# Side-chain changes at an antibody's interface with a DUF982 protein

The target was a DUF982 domain-containing protein from Mesorhizobium: MSTDRVGLTRNVNNAEAAGEELMKWTKRGPKWNQAVRVCIAVIGDDLPPQEARKAFLAAAKEEGVLRSSG

The starting antibody Fv, with VH and VL each numbered sequentially, was: VH: EVQLVQSGAEVKKPGASVKVSCKASGYTFTDHYMHWVRQAPGQGLEWIGYILPEDGETTYRRKFQGRVTMTADTSTSTVYMELSSLRSEDTAVYYCARMMTGEAILGLDYWGQGTLVTVSS VL: DVQVTQSPSSLSASVGDRVTITCRSSQSNPKLDIFKLVSWYLHKPGKAPQLLIYEASKRLSGVPDRFSGSGSGTDFTLTISSLQPEDFATYYCQQVHSLSYTFGQGTKVEIK

The two are predicted to dock like this:
């Protein structure tokens, strides 16, 4: 991650932490909505934890707080 | 203004299938989950499932898995719910309902007028 | 399977009364508290349901301020501070538990 200004996404290690971070964001487009729902499902043990990380990263790109190295 | 217009009432026999449509207007169709909810006579509201038209993501309540299929046609802004292997207890009014987006993550803010599906021998 | 139970199942009240309805789930997950996953609906026969409250306590635009929501954990409440003639209806809460978007069984508010 290239930027570290607000509620570091690099510190997100589980679905609960991902959900807390998502609720701080303001753009809240389609990937944000999916990420929240995936986090709820992971917290409820109906999806594996890696789905929350994957969905969180997609929402972070949409919000503009995560930049991929490439 | 937001409108959800559903297809007309259906009468079906046990074992048949029904496909109810819900045409959306007045908002960005692909940005909002669309839910389906039913109410059997004398009963409360029962959630069936949802679809996100943007990518076709669906989730169905467990009791309906294997019998329900939801699809979306973005060219006509229309969501469909197909329920197969109908039984008499599937007699109900079926609603489509839009999920709020942005700050809200749970709230069905606009509802279709309802479609009565009657299953009788 | 998580059950959502409303109390009471029905009540009789007069115009001007204060009405309180509770929504209780059979399970709670404190990890979900940040999402405030409760909404409240009003439903009259022959009409589609209407959203009143989302995120446990936020009123939808156009909903009168006599409606308020509160609660946490397993217990949430809807309060109508001064019942009006148009408020005689059945009220439903809805909660999210993992992949299930479960409605309570409803609370019928009738004119006394």
């Amino acid at each position: 991650m290239s930027t570290d200004r607000v509620g570091l996404t690099r510190n997100v290690n589980n679905a609960e932490a991902a959900g807390e971070e998502l609720m701080k964001w303001t753009k809240r487009g389609p990937k944000w909505n999916q990420a929240v729902r995936v986090c709820i499902a992971v917290i409820g043990d109906d999806l594996p934890p890696q789905e929350a990380r994957k969905a969180f990263l997609a929402a972070a790109k949409e919000e503009g707080v995560l930049r991929s190295s490439g | 203004e937001v409108q959800l217009v559903q297809s007309g009432a259906e009468v079906k026999k046990p074992g048949a299938s029904v496909k109810v449509s819900c045409k959306a207007s007045g908002y960005t169709f692909t940005d909002h989950y669309m839910h389906w909810v039913r109410q059997a006579p004398g009963q409360g509201l029962e959630w069936i499932g949802y679809i996100l038209p943007e990518d076709g993501e669906t989730t169905y309540r467990r009791k309906f898995q294997g019998r329900v299929t939801m699809t979306a046609d973005t060219s006509t802004s229309t969501v469909y719910m197909e329920l197969s292997s109908l039984r008499s207890e599937d007699t109900a009014v079926y609603y489509c309902a839009r999920m709020m987006t942005g700050e809200a993550i749970l709230g069905l803010d606009y509802w279709g007028q309802g479609t009565l599906v009657t299953v009788s021998s | 399977d998580v059950q959502v139970t409303q109390s009471p199942s029905s009540l009789s009240a007069s115009v001007g009364d204060r009405v309180t309805i509770t929504c209780r789930s059979s399970q709670s997950n404190p990890k979900l508290d940040i999402f405030k996953l409760v909404s409240w609906y009003l439903h009259k026969p022959g009409k589609a349901p209407q959203l009143l409250i989302y995120e446990a306590s936020k009123r939808l635009s156009g909903v009168p301020d006599r409606f308020s929501g509160s609660g946490s954990g397993t217990d949430f409440t809807l309060t109508i501070s001064s019942l009006q003639p148009e408020d005689f209806a059945t009220y439903y809460c809805q909660q999210v538990h993992s992949l299930s978007y479960t409605f309570g069984q409803g609370t019928k508010v009738e004119i006394k």

Every structure and outcome here was predicted by computation, and none was measured.

## The VL loops around target Ile43 and Asp46

The VL K31R variant's predicted affinity for the target was maintained. In CDR-L1, Lys31 lay against target Glu16 and Ile43. Arginine kept those contacts and added a salt bridge to Glu16 and a hydrogen bond to the Ile43 backbone. Polar groups must shed water to pair up, which may have cancelled the benefit. The working design, meaning the best so far, kept lysine.

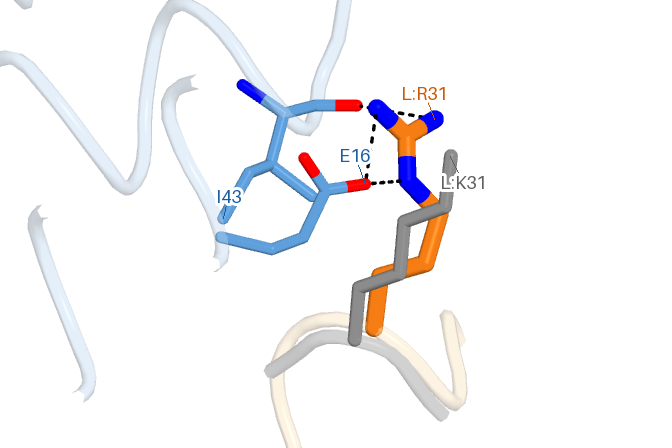
VL K31R beside target Glu16 and Ile43, with the old side chain in gray, the new one in orange and target residues in blue. These views use one predicted model apiece and draw its polar contacts as dashes; the text goes by what most predictions agree on, which may be fewer bonds.

Bearing the VL L99H change, the binder was predicted to bind less strongly. Leu99 in CDR-L3 touched target Ala41 and Asp46, whereas histidine kept only the contact with Asp46. A flat, more polar ring was probably a poorer partner for the methyl group of Ala41 than an aliphatic side chain. Leucine stayed.

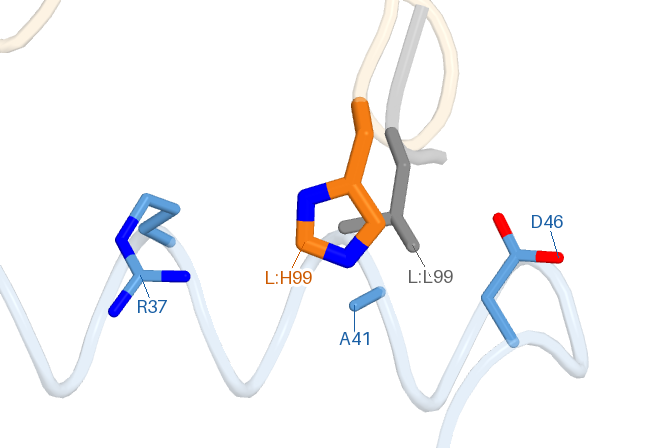
VL L99H with target Arg37, Ala41 and Asp46.

For VL V38L, the computed verdict on binding was no real change. Neither valine nor the longer leucine made lasting contact with the target from this CDR-L1 position, so the extra carbon had no obvious way to help. The change was set aside.

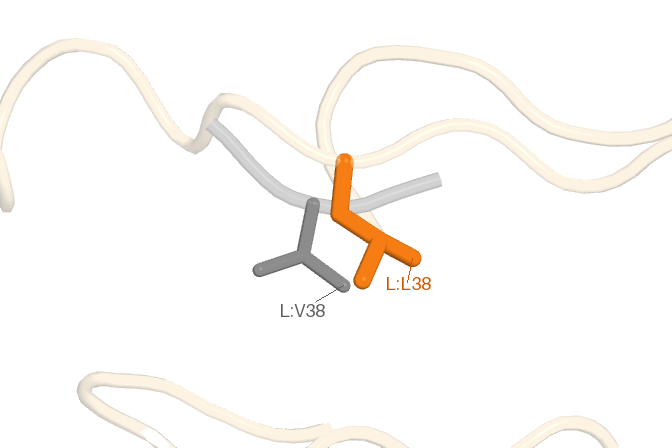
VL V38L, with no target residue near enough to be drawn.

## CDR-H3 and CDR-L1 along target Trp32 and Ile40

VH I105E against the working design was a tie in predicted binding. Ile105 in CDR-H3 sat against target Met23, Trp32 and Val36, and its backbone hydrogen-bonded to target Arg37. Of these partners, glutamate kept only Trp32, but it formed a salt bridge with target Arg28. Elsewhere, VL Ser98 lost touch with target Gly44. The new charge pair may have roughly repaid the losses, and glutamate was not adopted.

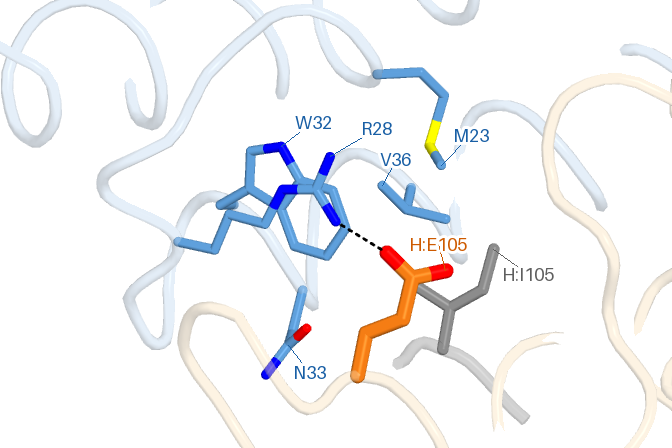
VH I105E among target Met23, Arg28, Trp32, Asn33 and Val36.

The VL L32M variant's modelled affinity stayed about level. Leu32 in CDR-L1 rested on Ile40 and Ile43, a turn apart on a target helix, and methionine covered the same nonpolar patch. VL Ser98 again lost its contact with target Gly44, at no evident cost. Leucine was retained.

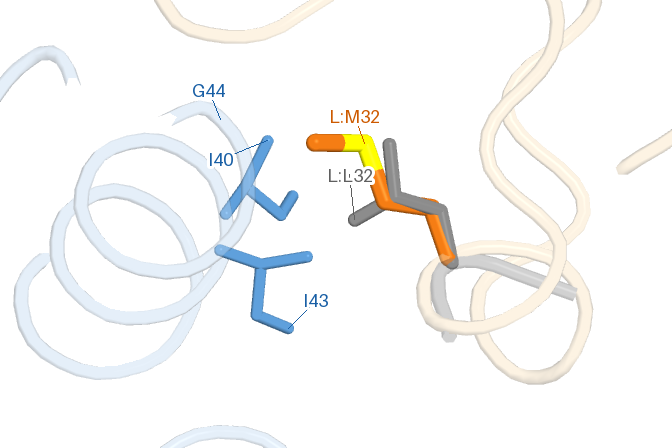
VL L32M near target Ile40, Ile43 and Gly44.

With VH I105A, the binder was predicted to bind more strongly. Alanine gave up isoleucine's contacts with target Met23, Val36 and Arg37 and nestled against target Arg28 and Trp32. VL Glu55 gained a salt bridge to Arg28, while hydrogen bonds from VH Asp55 to target Gln34 and from VH Thr101 to target Asn33 disappeared.

A small side chain may have let the interface settle around Arg28 in a way that neither isoleucine nor glutamate allowed. Alanine entered the working design.

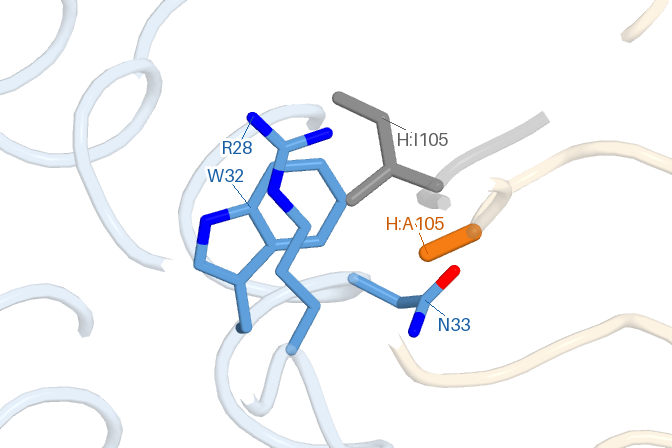
VH I105A with target Arg28, Trp32 and Asn33, the old binder laid onto the new pose.

## CDR-H3 around target Asn33

The predicted verdict on VH E103G was steady binding. Glu103 had leaned on target Thr26 and made a backbone hydrogen bond to target Arg28, both in a loop. Glycine only grazed target Trp32 and Asn33, while VH Thr101 came into contact with Asn33. Either the old contacts contributed little or the rearrangement made up for them. Glutamate remained.

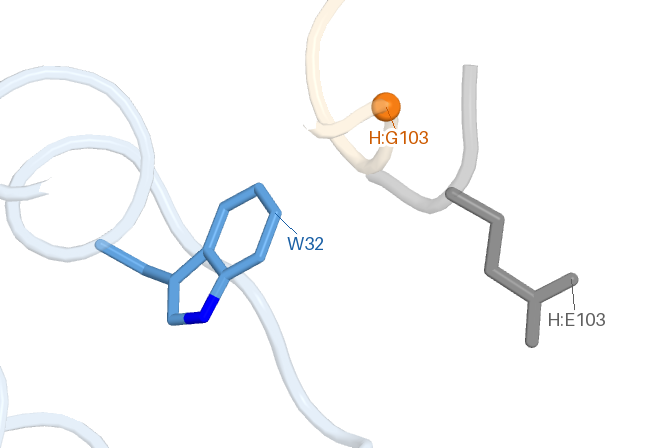
VH E103G near target Trp32, with the old binder superimposed on the new pose.

Between VH M100A and the working design, the advantage in computed binding went to the variant. Methionine and alanine each only brushed target Asn33, so the contacts did not explain the gain. Removing a long side chain might have eased crowding in CDR-H3, though that was only a possibility. Alanine was carried forward.

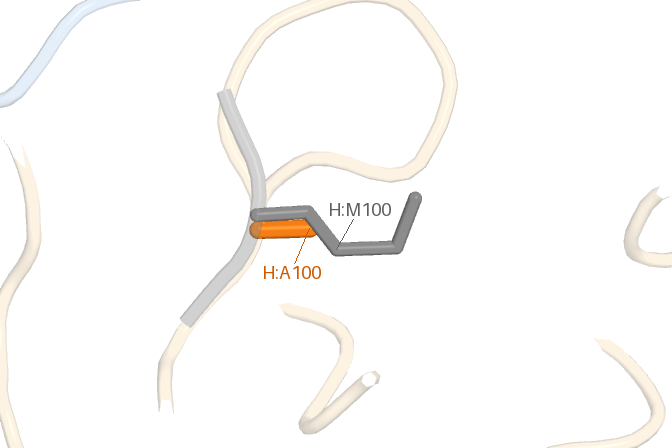
VH M100A, with no target residue close enough to appear.

The VH M99E variant's predicted affinity increased. Met99 had simply rested against target Asn33. Glutamate kept that contact, hydrogen-bonded to Asn33 and formed a salt bridge with target Arg37, one helical turn along. A carboxylate can both accept a hydrogen bond from an amide and pair with arginine, which probably made it a better match here than methionine.

The surroundings shifted too. The VH Ala100 backbone gained a hydrogen bond to Asn33, VH Tyr33 moved from Asn33 to target Gln34, and VH Tyr50 replaced VH Glu57 as a hydrogen-bond partner of Gln34. VH Leu52 lost contact with target Pro30. Glu99 joined the two alanines in the working design.

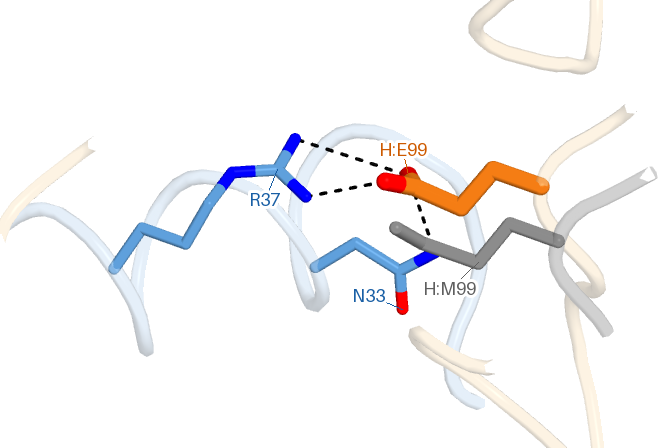
VH M99E with target Asn33 and Arg37.

## CDR-L3 beside target Arg37

Carrying VL Y101F, the binder was expected to bind with much the same strength. Tyr101 hydrogen-bonded to target Arg37, while phenylalanine, lacking the hydroxyl, hardly reached it. That bond appeared dispensable, perhaps because VH Glu99 and VH Tyr50 also engaged the arginine. Tyrosine was kept.

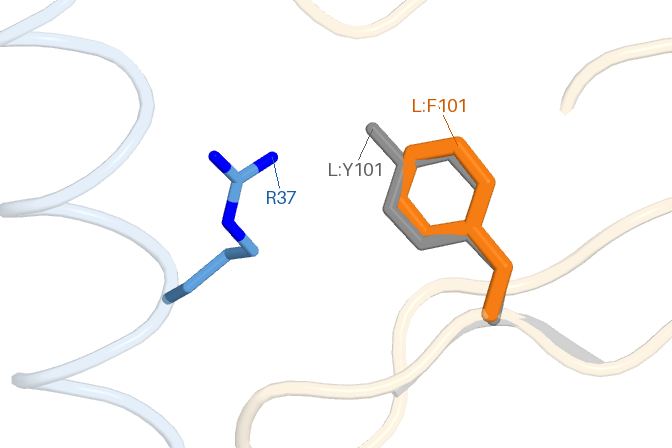
VL Y101F next to target Arg37.

For VL L99V, the modelled verdict was essentially unchanged binding. By this stage, Leu99 contacted target Arg37, Val38, Ala41 and Leu47, and the shorter valine reached only Arg37 and Val38. Histidine had also lost Ala41 and had fared worse, so aliphatic character may have mattered more than that particular contact, although the two variants were made from different working designs. Leucine stayed in place.

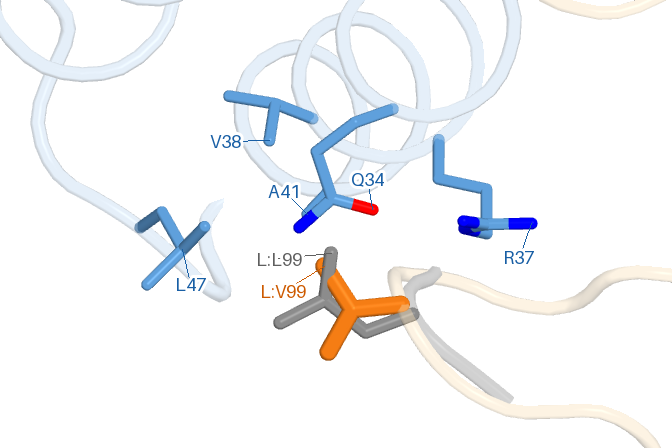
VL L99V among target Gln34, Arg37, Val38, Ala41 and Leu47.

## The surfaces at target Ile40, Pro30 and Asn33

VL L32M, now compared with the updated working design, tied in predicted binding. Leucine and methionine once more both lay against target Ile40 and Ile43. The repeated result suggested that this patch accepted either a branched or a flexible nonpolar side chain of that size. Methionine was not taken up.

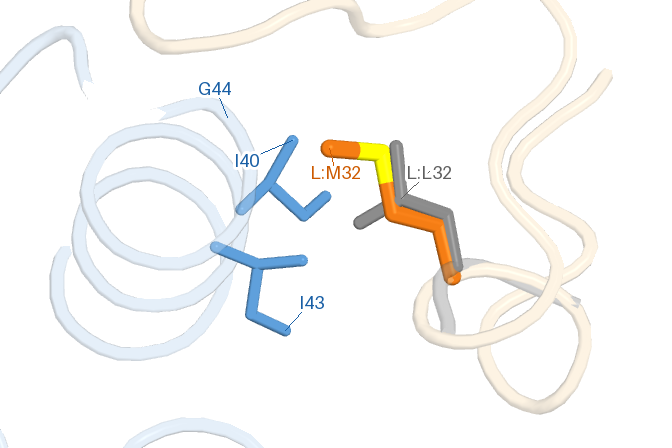
VL L32M in the updated design, with target Ile40, Ile43 and Gly44.

The VH D31M variant's computed affinity held level. Asp31 in CDR-H1 only skimmed target Pro30, and methionine made fuller contact with the proline ring. However, VH Thr101 lost its own contact with Pro30, so one may simply have replaced the other. VL Lys58 also no longer sat close to the like-charged target Arg28, without any clear net benefit. Aspartate was retained.

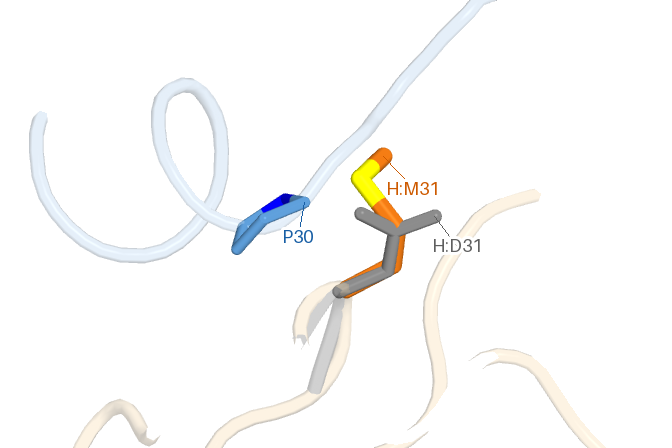
VH D31M beside target Pro30.

With the VH A100G change, the binder was predicted to bind about as strongly as before. The hydrogen bond to target Asn33 came from the backbone, so glycine preserved it. VL Lys31 gained a salt bridge to target Glu16, and VH Thr101 parted from target Pro30. Together with M100A, this suggested that a small residue was all the position needed. Alanine remained.

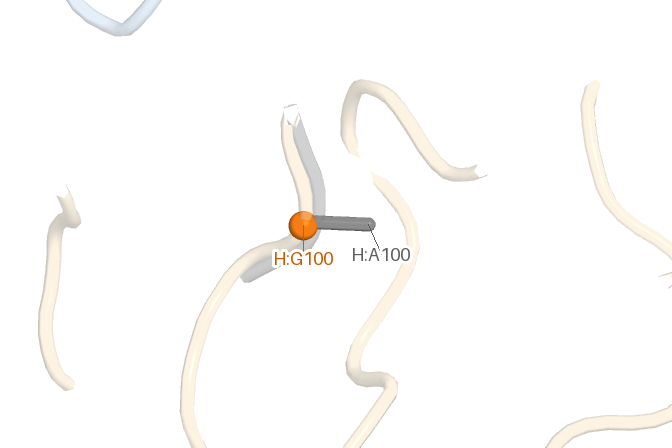
VH A100G, with no target residue within drawing distance.

## The helical face around target Met23 and Val36

The computed verdict on VL I34F was that binding held steady. Ile34 in CDR-L1 lay over target Gly19 and Glu20, and the larger phenylalanine extended to target Met23 as well. The contact between VH Thr101 and target Pro30 was again lost. Covering more of this helix brought no evident net reward, and isoleucine was kept.

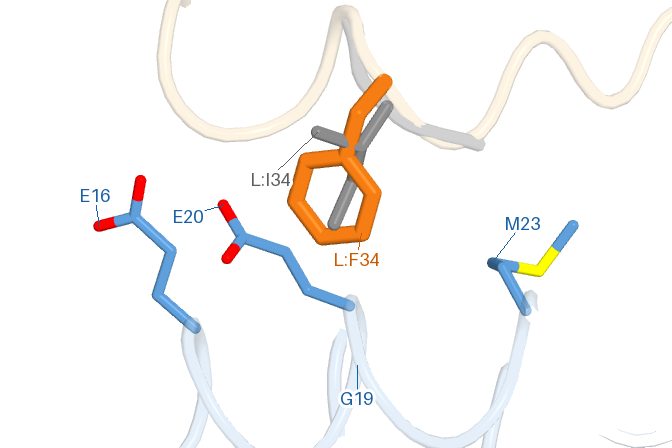
VL I34F with target Glu16, Gly19, Glu20 and Met23.

VH L106P and the working design came out about even in predicted binding. Leu106 in CDR-H3 fitted against target Trp32, Asn33, Val36 and Arg37, while proline touched only Asn33. VH Thr101 also lost target Pro30. The contacts did not explain why these losses were tolerated, though proline's restriction of the backbone might have compensated. The change was not carried forward.

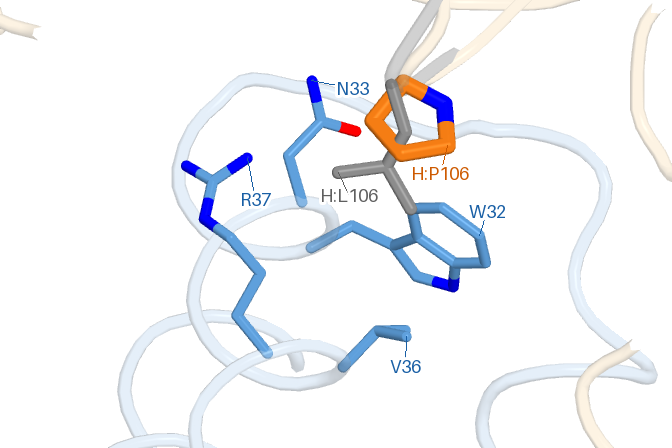
VH L106P with target Trp32, Asn33, Val36 and Arg37.

## The whole interface

The best design overall combined VH M99E/M100A/I105A with an unchanged VL. Its predicted binding was far better than that of the starting design, and its interface was modelled with confidence.

Its sequence was: VH: EVQLVQSGAEVKKPGASVKVSCKASGYTFTDHYMHWVRQAPGQGLEWIGYILPEDGETTYRRKFQGRVTMTADTSTSTVYMELSSLRSEDTAVYYCAREATGEAALGLDYWGQGTLVTVSS VL: DVQVTQSPSSLSASVGDRVTITCRSSQSNPKLDIFKLVSWYLHKPGKAPQLLIYEASKRLSGVPDRFSGSGSGTDFTLTISSLQPEDFATYYCQQVHSLSYTFGQGTKVEIK

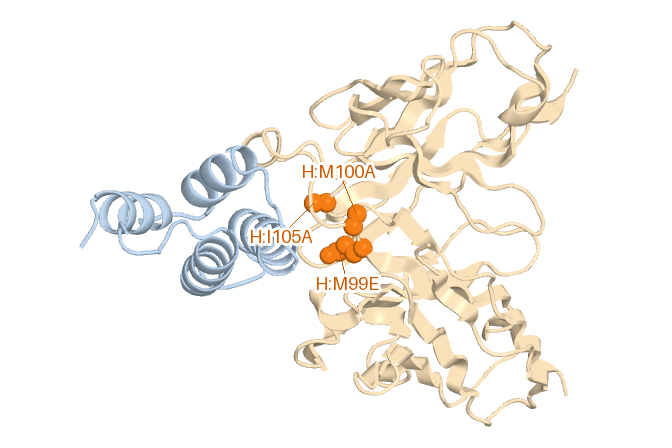
The whole final complex, with the target in pale blue, the binder in pale orange and the side chains that differ from the start as orange spheres.

The predictions favored a binder that met the target's Asn33 and Arg37 with polar partners and kept nearby parts of CDR-H3 compact. That meant glutamate at VH 99 to engage both residues, and alanine or glycine at VH 100, where the backbone bonded to Asn33. At VH 105 it meant alanine against target Arg28 and Trp32, with VL Glu55 supplying the opposite charge for Arg28. In the final model, VH Tyr33 and Tyr50 also met target Gln34, and VH Glu54 and Asp55 paired with target Lys31, although no variant tested those positions.

VL supplied much of the nonpolar contact. The predictions accepted leucine or methionine at VL 32 against target Ile40 and Ile43, isoleucine or phenylalanine at VL 34 over target Gly19, and leucine or valine at VL 99 beside target Val38. The untested VL Phe35 spanned the surface from target Gly19 to Ile43.

The predictions argued against histidine at VL 99, methionine at VH 99 or 100, and isoleucine or glutamate in place of alanine at VH 105. Added contacts at VL 31, VL 34 and VH 31 brought no clear gain. Modelled affinity rose when CDR-H3 shed bulk at VH 100 and 105 and offered an acid to the target's Arg37.